# Nanobody mutations against a phosphotransferase IIA component

Our target was the glucose-specific phosphotransferase enzyme IIA component.

Target sequence: MFKGLFGKKEKNNKLYAPLKGEAVLLENIEDPMFSQKILGDGIAIEPSEGKVYSPADGTVSMIADTLHAIGISTPDGLELLIHIGMDTVALKGEGYTPKVKAGDSVKKGDLLMEFDMDFIKGKGYSCVTPMIVTNMDDIKGVTPHAGAAVPGETVVVEYEK

Starting nanobody, numbered sequentially along the chain: QVQLVESGGGLVQPGGSLRLSCAASGFTLSKSLMTWVRQAPGKGPEWIAVIFRKKPYIRTDSTKGRFTISRDNAKNTLYLQMTSLKPEDTALYYCAKIDLFDDKFDYRGPGTQVTVSS

Predicted complex (target, then binder):
Amino acid sequence: MFKGLFGKKEKNNKLYAPLKGEAVLLENIEDPMFSQKILGDGIAIEPSEGKVYSPADGTVSMIADTLHAIGISTPDGLELLIHIGMDTVALKGEGYTPKVKAGDSVKKGDLLMEFDMDFIKGKGYSCVTPMIVTNMDDIKGVTPHAGAAVPGETVVVEYEK
Amino acid sequence: QVQLVESGGGLVQPGGSLRLSCAASGFTLSKSLMTWVRQAPGKGPEWIAVIFRKKPYIRTDSTKGRFTISRDNAKNTLYLQMTSLKPEDTALYYCAKIDLFDDKFDYRGPGTQVTVSS
């Protein structure tokens, strides 16, 4: 009995900051599609630099044709959306440079995307970047952690399966 | 083949109710981002409600408390329940599937007319 309990490894149910900057709660950002958690629950980053890193080990499930959004599938079945900026689909890929493609395996902290913050802000768009668990009905919930965010180091979301 | 077909519109007096239906074929509603949009003559389209998985949301303040979006997964059918209808609700109502990543209508139906007139 105790061998069975000790033989069950604790799962790493943690998502690390995908951007350097300030992690903020979704309910505090302006876009209701994210702040009302319509697309799922998670956290947003107010970025200080234009680089997006993988929040976990996984597979790149999707890169939007307009390059502003990245999907990540984790081995334990999370489906993540990283939406880079607000209303940025309208830029039609301008300002974004992908570093991976759909189907690629990634590890926590791998560089996924570079984006030109000055260009995007100069066009009148916010760079605030939600990271969303879109398949919330497959898990019990998430716990977001606001504050300073360092990619690959800061846990910004913990989840329960 | 993906299809969306709306029904349930018509002429109704102010204060009345209607339930609009959107029958979907060729894809599964339950994992899709679905919306109801209305367009009155001479006006731009107005996104009034969305549903994704288990999260319904009424987008417009003028319809909150009066309109409800829902889905019947067994019938693969989306609904818009409308109550306390007003003349300003007169519009063509259509449902659409939105691409989660690109925020564009993948598919839309031809719509059903709602006319609220005394």
């Amino acid at each position: 009995m105790f061998k069975g309990l000790f033989g069950k490894k604790e799962k790493n149910n943690k998502l690390y900051a995908p951007l350097k900057g300030e992690a903020v709660l979704l309910e505090n950002i302006e876009d209701p599609m994210f702040s009302q958690k319509i697309l799922g629950d998670g956290i947003a980053i107010e970025p200080s630099e234009g680089k997006v890193y993988s929040p976990a080990d996984g597979t790149v499930s999707m890169i939007a044709d307009t390059l502003h959004a990245i999907g990540i599938s984790t081995p334990d079945g999370l489906e993540l959306l990283i939406h880079i900026g607000m209303d940025t689909v309208a830029l039609k890929g301008e300002g974004y440079t992908p570093k991976v493609k759909a189907g690629d395996s990634v590890k926590k902290g791998d560089l996924l995307m570079e984006f030109d913050m000055d260009f995007i802000k100069g066009k009148g768009y916010s760079c605030v970047t939600p990271m969303i668990v879109t398949n919330m009905d497959d898990i019990k919930g998430v716990t977001p952690h606001a504050g300073a965010a360092v990619p690959g180091e800061t846990v910004v979301v913990e989840y329960e399966k | 083949q993906v299809q969306l077909v709306e029904s349930g519109g018509g002429l109704v007096q102010p204060g009345g109710s209607l339930r609009l239906s959107c029958a979907a074929s060729g894809f599964t509603l339950s994992k899709s981002l679905m919306t109801w949009v209305r367009q009155a003559p001479g006006k731009g389209p107005e996104w009034i409600a969305v549903i994704f998985r288990k999260k319904p949301y009424i987008r417009t303040d003028s319809t909150k408390g009066r309109f409800t979006i829902s889905r019947d997964n067994a019938k693969n059918t989306l609904y818009l329940q409308m109550t306390s209808l007003k003349p300003e609700d007169t519009a063509l109502y259509y449902c659409a599937k939105i691409d989660l990543f690109d925020d564009k209508f993948d598919y839309r139906g031809p719509g059903t007319q709602v006319t609220v007139s005394s």

Every structure and binding outcome here was predicted by computation, not measured.

1. We began with binder aspartate 102 to asparagine. The aspartate hydrogen-bonded to target Thr66 but sat near the like charge of Asp65. With asparagine present, the binder's hold was predicted to tighten, and this mutant became the incumbent, the design to build on and beat. Asn102 rested against target Ala64 and Asp65 and hydrogen-bonded to the Asp65 backbone. Binder Leu100 also reached target Leu81, and binder Asp103 gained a hydrogen bond to target His83. Removing the repulsion while keeping a polar group probably let the loop settle.

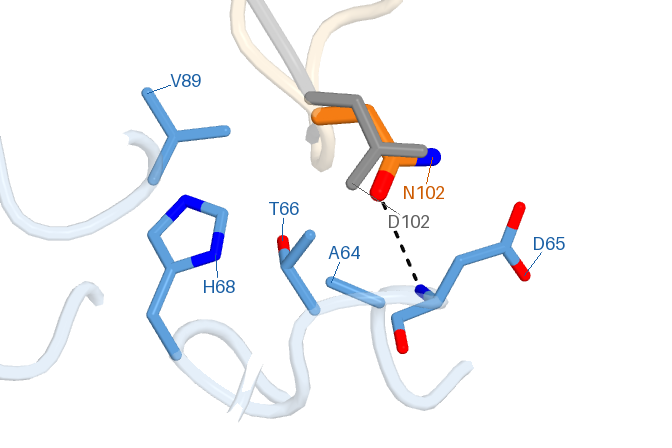
Aspartate 102 (gray) to asparagine (orange), with target Ala64, Asp65 and Thr66 in blue. Dashes in these pictures mark polar contacts in a single prediction; the text goes by what most predictions agree on, which may be fewer bonds.

2. Next came binder phenylalanine 101 to tryptophan, in CDR3. The phenylalanine touched target Met62, Ala69, Ile70, Gly71 and Leu81, and its backbone hydrogen-bonded to His68. The mutant showed reduced predicted binding. Tryptophan kept only Met62, Gly71 and Leu81, suggesting that the larger ring fitted this hydrophobic patch poorly.

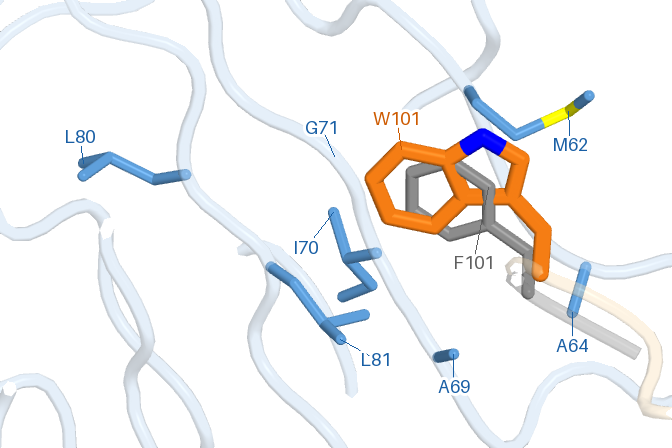
Phenylalanine 101 to tryptophan, with target Met62, Ala69, Ile70, Gly71 and Leu81.

3. In CDR2, binder phenylalanine 52 to tyrosine altered a ring lying against target Ile38, Leu39 and Thr134. Modeled association was on par with the incumbent, which stayed. Tyrosine kept Leu39 and Thr134 but not Ile38, and its hydroxyl apparently added nothing useful.

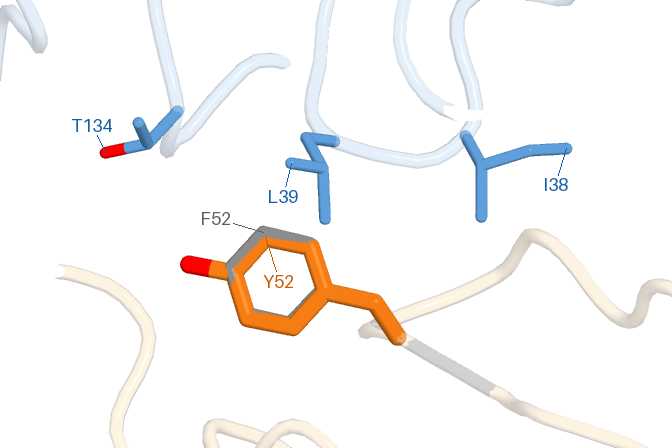
Phenylalanine 52 to tyrosine, with target Ile38, Leu39 and Thr134.

4. Binder asparagine 102 to valine replaced the residue that met target Ala64 and bonded to the Asp65 backbone. What we got was a steep decline in predicted binding. Valine only grazed target Asp65 and Val89, and binder Leu100 lost target Leu81. A branched, nonpolar side chain probably could not support the hydrogen-bonded arrangement of this loop.

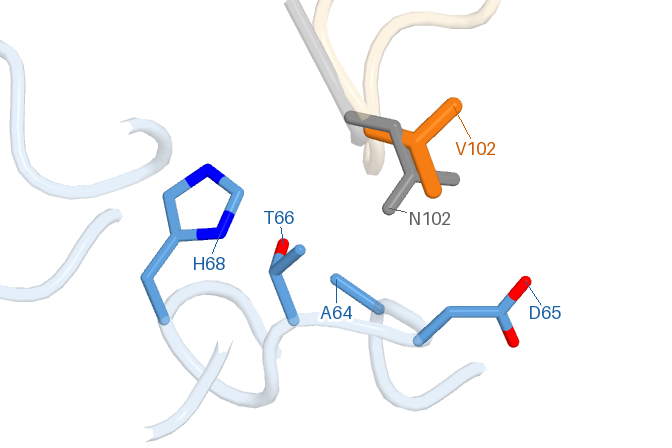
Asparagine 102 to valine, with target Ala64, Asp65 and Thr66.

5. Binder phenylalanine 52 to leucine put an aliphatic group where the ring had met target Ile38, Leu39 and Thr134. With leucine present, the hold was predicted to loosen greatly. No reliable bound structure emerged, so a need for a broad, flat ring was only an inference.

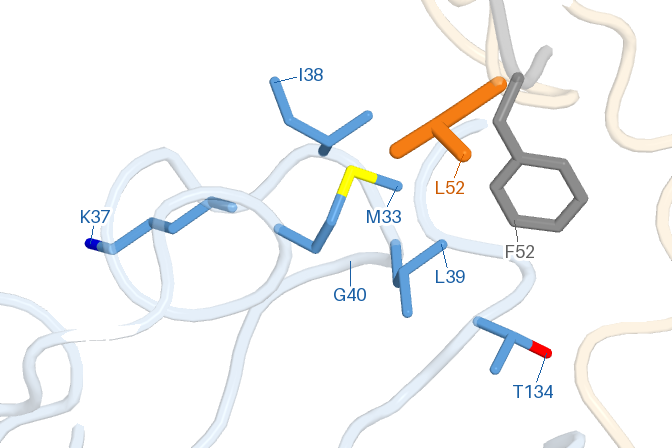
Phenylalanine 52 to leucine, overlaid on the incumbent's pose, with target Ile38, Leu39 and Thr134.

6. Binder leucine 100 to valine changed a CDR3 residue spanning target Leu39 and Leu81. This mutant showed weaker computed binding. Valine touched Leu39 alone, and was presumably too short to bridge both leucines.

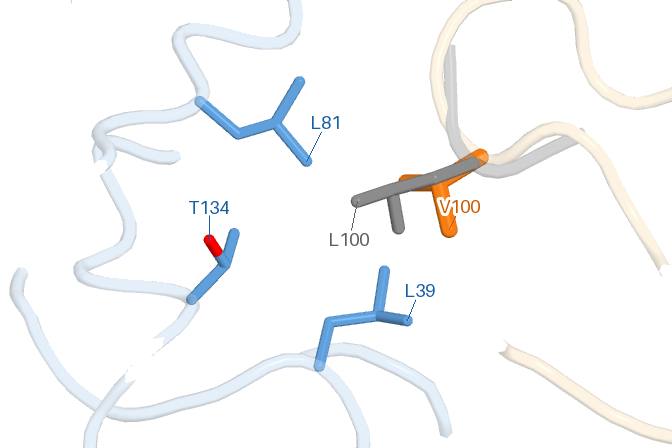
Leucine 100 to valine, with target Leu39 and Leu81.

7. Binder phenylalanine 105 to isoleucine involved a CDR3 position with no lasting contact to the target. Predicted association was favored over the incumbent, and the mutation was carried forward. Isoleucine made no consistent contact either, and binder Leu33 lost one with target Met33. The contacts did not explain the gain.

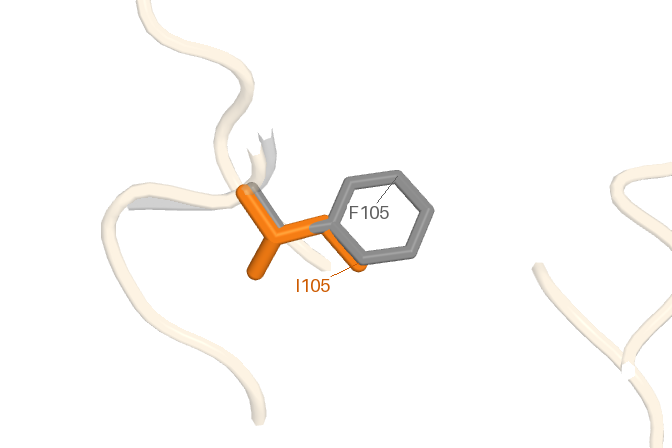
Phenylalanine 105 to isoleucine, with no target residue near enough to draw.

8. Binder phenylalanine 101 to asparagine replaced the ring then touching target Met62, Ile70, Gly71 and Leu81, at a position whose backbone bonded to His68. The result was a large drop in predicted binding. Only the Met62 contact survived, probably because a small polar amide could not cover this nonpolar surface.

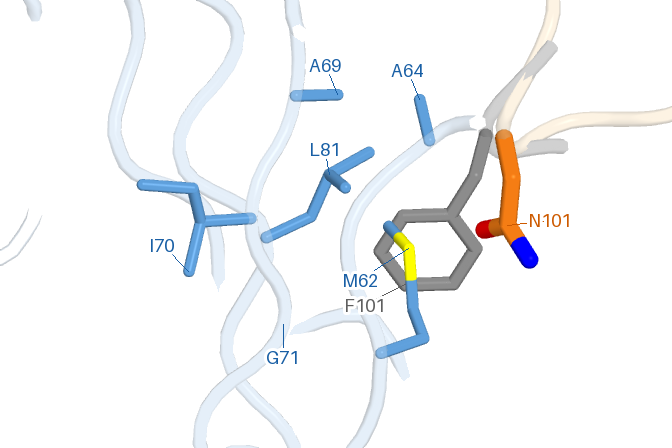
Phenylalanine 101 to asparagine, with target Met62, Ile70, Gly71 and Leu81.

9. Binder phenylalanine 52 to tyrosine returned on the newer incumbent, whose ring touched target Leu39 and Thr134. With tyrosine present, the hold was predicted to stay about level, and phenylalanine remained. Both contacts persisted, suggesting that the shared aromatic ring did the work.

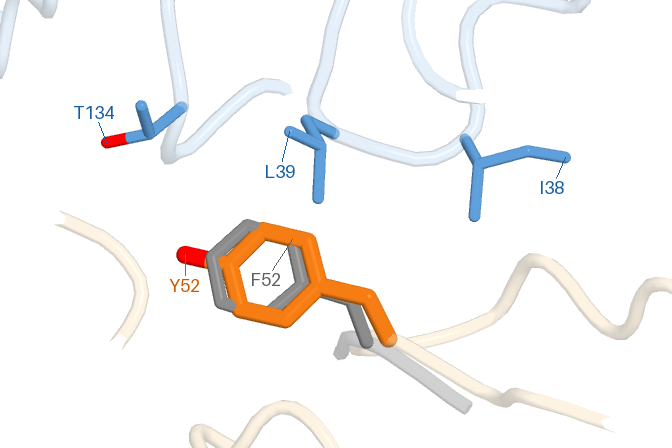
Phenylalanine 52 to tyrosine, beside target Ile38, Leu39 and Thr134.

10. Binder arginine 59 to methionine changed a CDR2 residue that just brushed target Met33. The mutant showed essentially unchanged predicted binding and was not kept. Methionine made fuller contact with Met33, but apparently too little to matter overall.

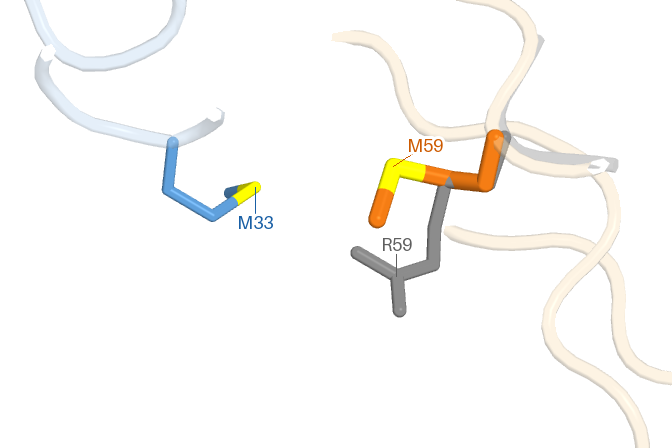
Arginine 59 to methionine, with target Met33.

11. Binder tyrosine 57 to isoleucine, also in CDR2, replaced a ring lying across target Pro32, Gln36 and Ile38. Modeled association was strongly disfavored relative to the incumbent. The mutant could not be placed reliably on the target. Perhaps a compact, branched side chain could not span the surface that tyrosine had covered.

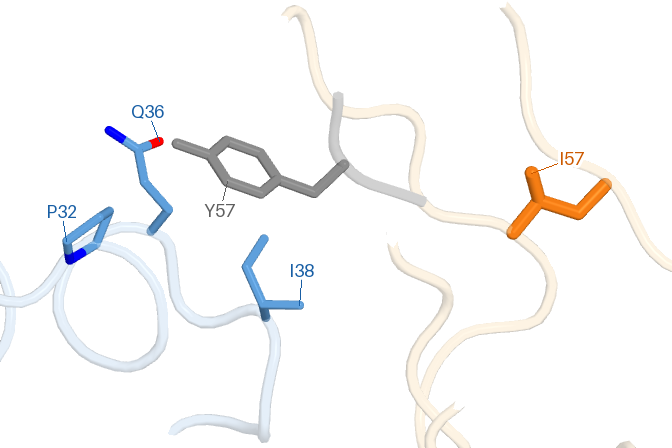
Tyrosine 57 to isoleucine, overlaid on the incumbent's pose, with target Pro32, Gln36 and Ile38.

12. Binder aspartate 103 to proline changed a CDR3 residue that hydrogen-bonded to target His68 and His83 and touched Val89. What followed was a decline in predicted binding. Proline kept Val89 but bonded to neither histidine, the likely cost of having no polar side chain.

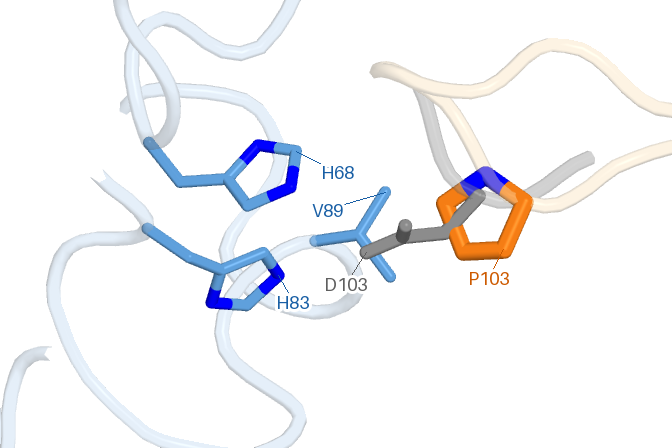
Aspartate 103 to proline, with target His68, His83 and Val89.

13. Binder lysine 55 to methionine altered a CDR2 side chain resting on target Ile38. With methionine present, the hold was predicted to loosen. It still rested on Ile38, so the contacts offered no explanation, though losing a positive charge might have mattered against this acidic target.

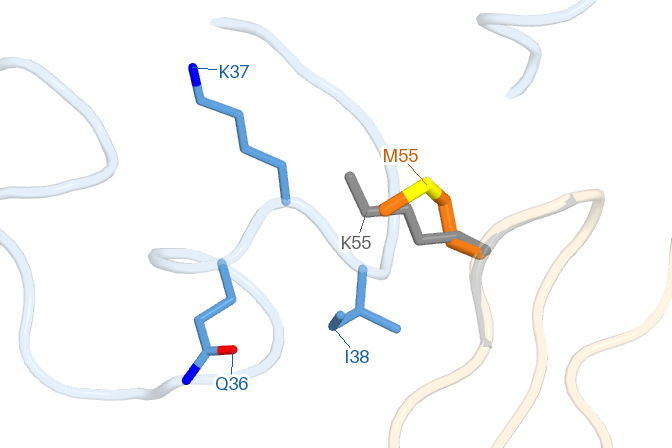
Lysine 55 to methionine, with target Gln36, Lys37 and Ile38.

14. Then came binder arginine 53 to serine, in CDR2. The arginine hydrogen-bonded to the backbone of target Thr134, lay against Asn135 and Asp137, and formed a salt bridge with Asp137. The mutant showed sharply reduced predicted binding. Serine hydrogen-bonded to Asp137, but the binder shifted and its Asp103 lost target Val89. Arginine's reach and charge had probably anchored the pose.

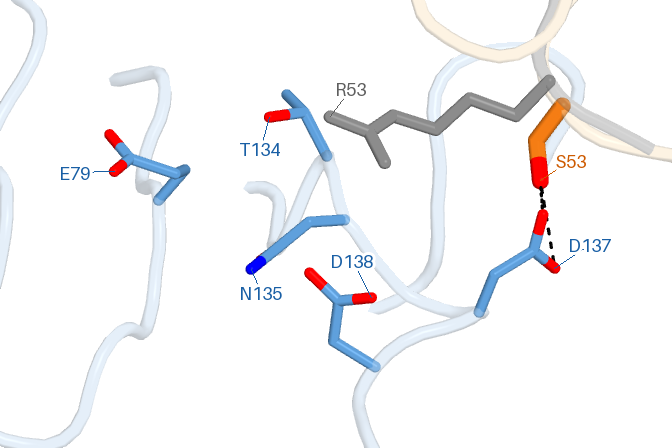
Arginine 53 to serine, with target Thr134, Asn135 and Asp137.

15. Binder aspartate 103 to glutamate lengthened the acid that bonded to target His68 and His83 and touched Val89. Computed association was favored over the incumbent, which this mutant replaced. The partners were unchanged, so contacts alone did not explain the gain. The extra methylene may have let the carboxylate meet the histidines with less strain.

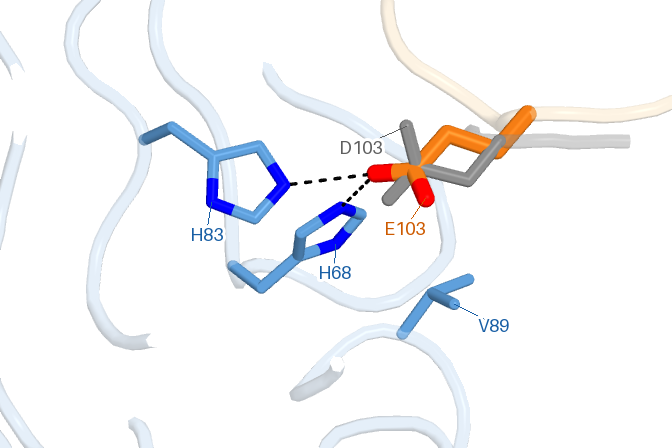
Aspartate 103 to glutamate, with target His68, His83 and Val89.

16. Binder arginine 53 to asparagine changed the residue engaging the target's Thr134 backbone, Asn135 and Asp137. We got a decline in predicted binding. Asparagine kept the backbone hydrogen bond and touched target Met136, while binder Leu100 gained target Thr134. These contacts apparently could not make up for the lost salt bridge.

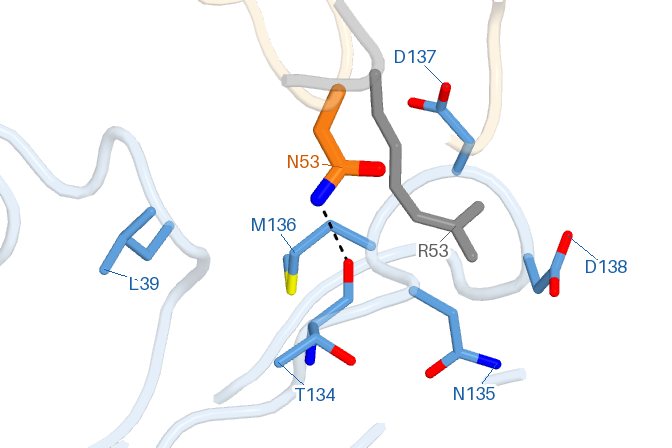
Arginine 53 to asparagine, with target Thr134, Asn135, Met136 and Asp137.

17. Binder phenylalanine 52 to tyrosine came up again, with the ring still against target Leu39 and Thr134. With tyrosine present, the predicted hold was about the same, and the incumbent stood. Both contacts remained, and the hydroxyl again seemed merely tolerated.

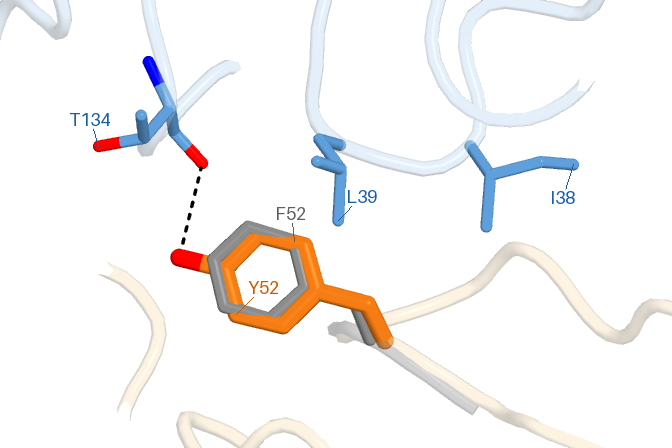
Phenylalanine 52 to tyrosine, near target Ile38, Leu39 and Thr134.

18. Binder leucine 100 to glutamate replaced the side chain touching target Leu39 and Leu81. The mutant showed far weaker predicted binding. Glutamate only skimmed Leu39 and lost Leu81, probably because burying a charge between two leucines was costly.

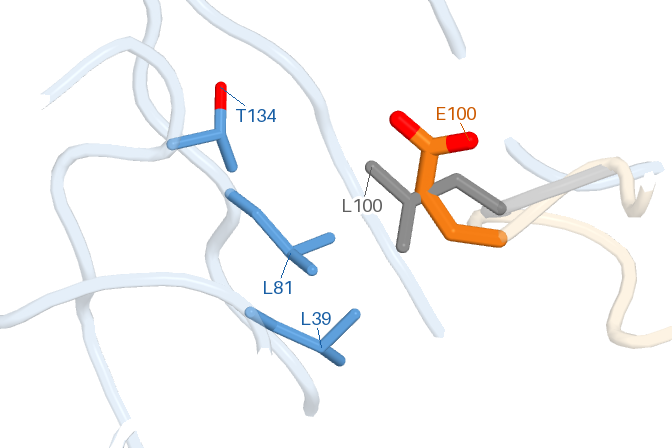
Leucine 100 to glutamate, with target Leu39, Leu81 and Thr134.

The best design overall carried aspartate 102 to asparagine, phenylalanine 105 to isoleucine and aspartate 103 to glutamate, all in CDR3. It was predicted to bind far better than the starting nanobody, and its interface was modeled with confidence.

Final sequence: QVQLVESGGGLVQPGGSLRLSCAASGFTLSKSLMTWVRQAPGKGPEWIAVIFRKKPYIRTDSTKGRFTISRDNAKNTLYLQMTSLKPEDTALYYCAKIDLFNEKIDYRGPGTQVTVSS

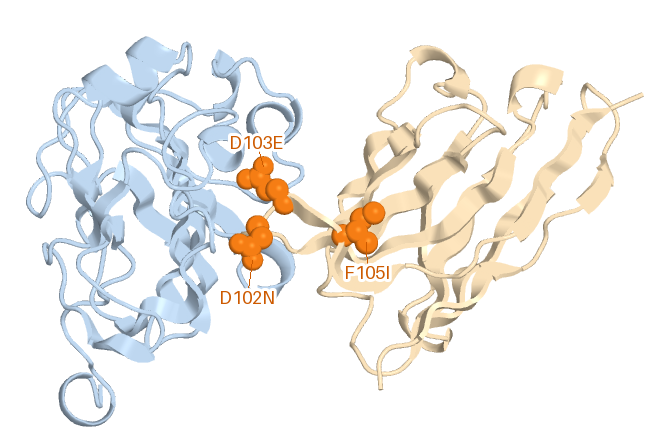
The final complex, with the target pale blue, the binder pale orange and the mutated side chains as orange spheres.

So what did this target want from a binder? In CDR3, the predictions favored two well-fitted hydrophobic residues followed by two polar ones. Binder Leu100 bridged target Leu39 and Leu81, and binder Phe101 covered the patch around target Met62, Gly71 and Leu81. A neutral amide at binder position 102 suited the surroundings of target Asp65, while an acid at 103, preferably glutamate, suited target His68 and His83. Isoleucine was favored over phenylalanine at binder position 105, for no visible reason.

In CDR2, the predictions favored an aromatic ring, phenylalanine or tyrosine, at binder position 52 against target Leu39 and Thr134. They also favored keeping binder Arg53 paired with target Asp137, binder Lys55 beside target Ile38, and binder Tyr57 across target Pro32, Met33, Gln36 and Ile38.

The predictions argued against replacing the binder's rings at 52 and 57 with branched aliphatic groups, removing the positive charges at 53 and 55, shortening or charging Leu100, and making Phe101 either bulkier or small and polar. They likewise disfavored aspartate or valine at 102, and a residue at 103 unable to hydrogen-bond to the target's histidines.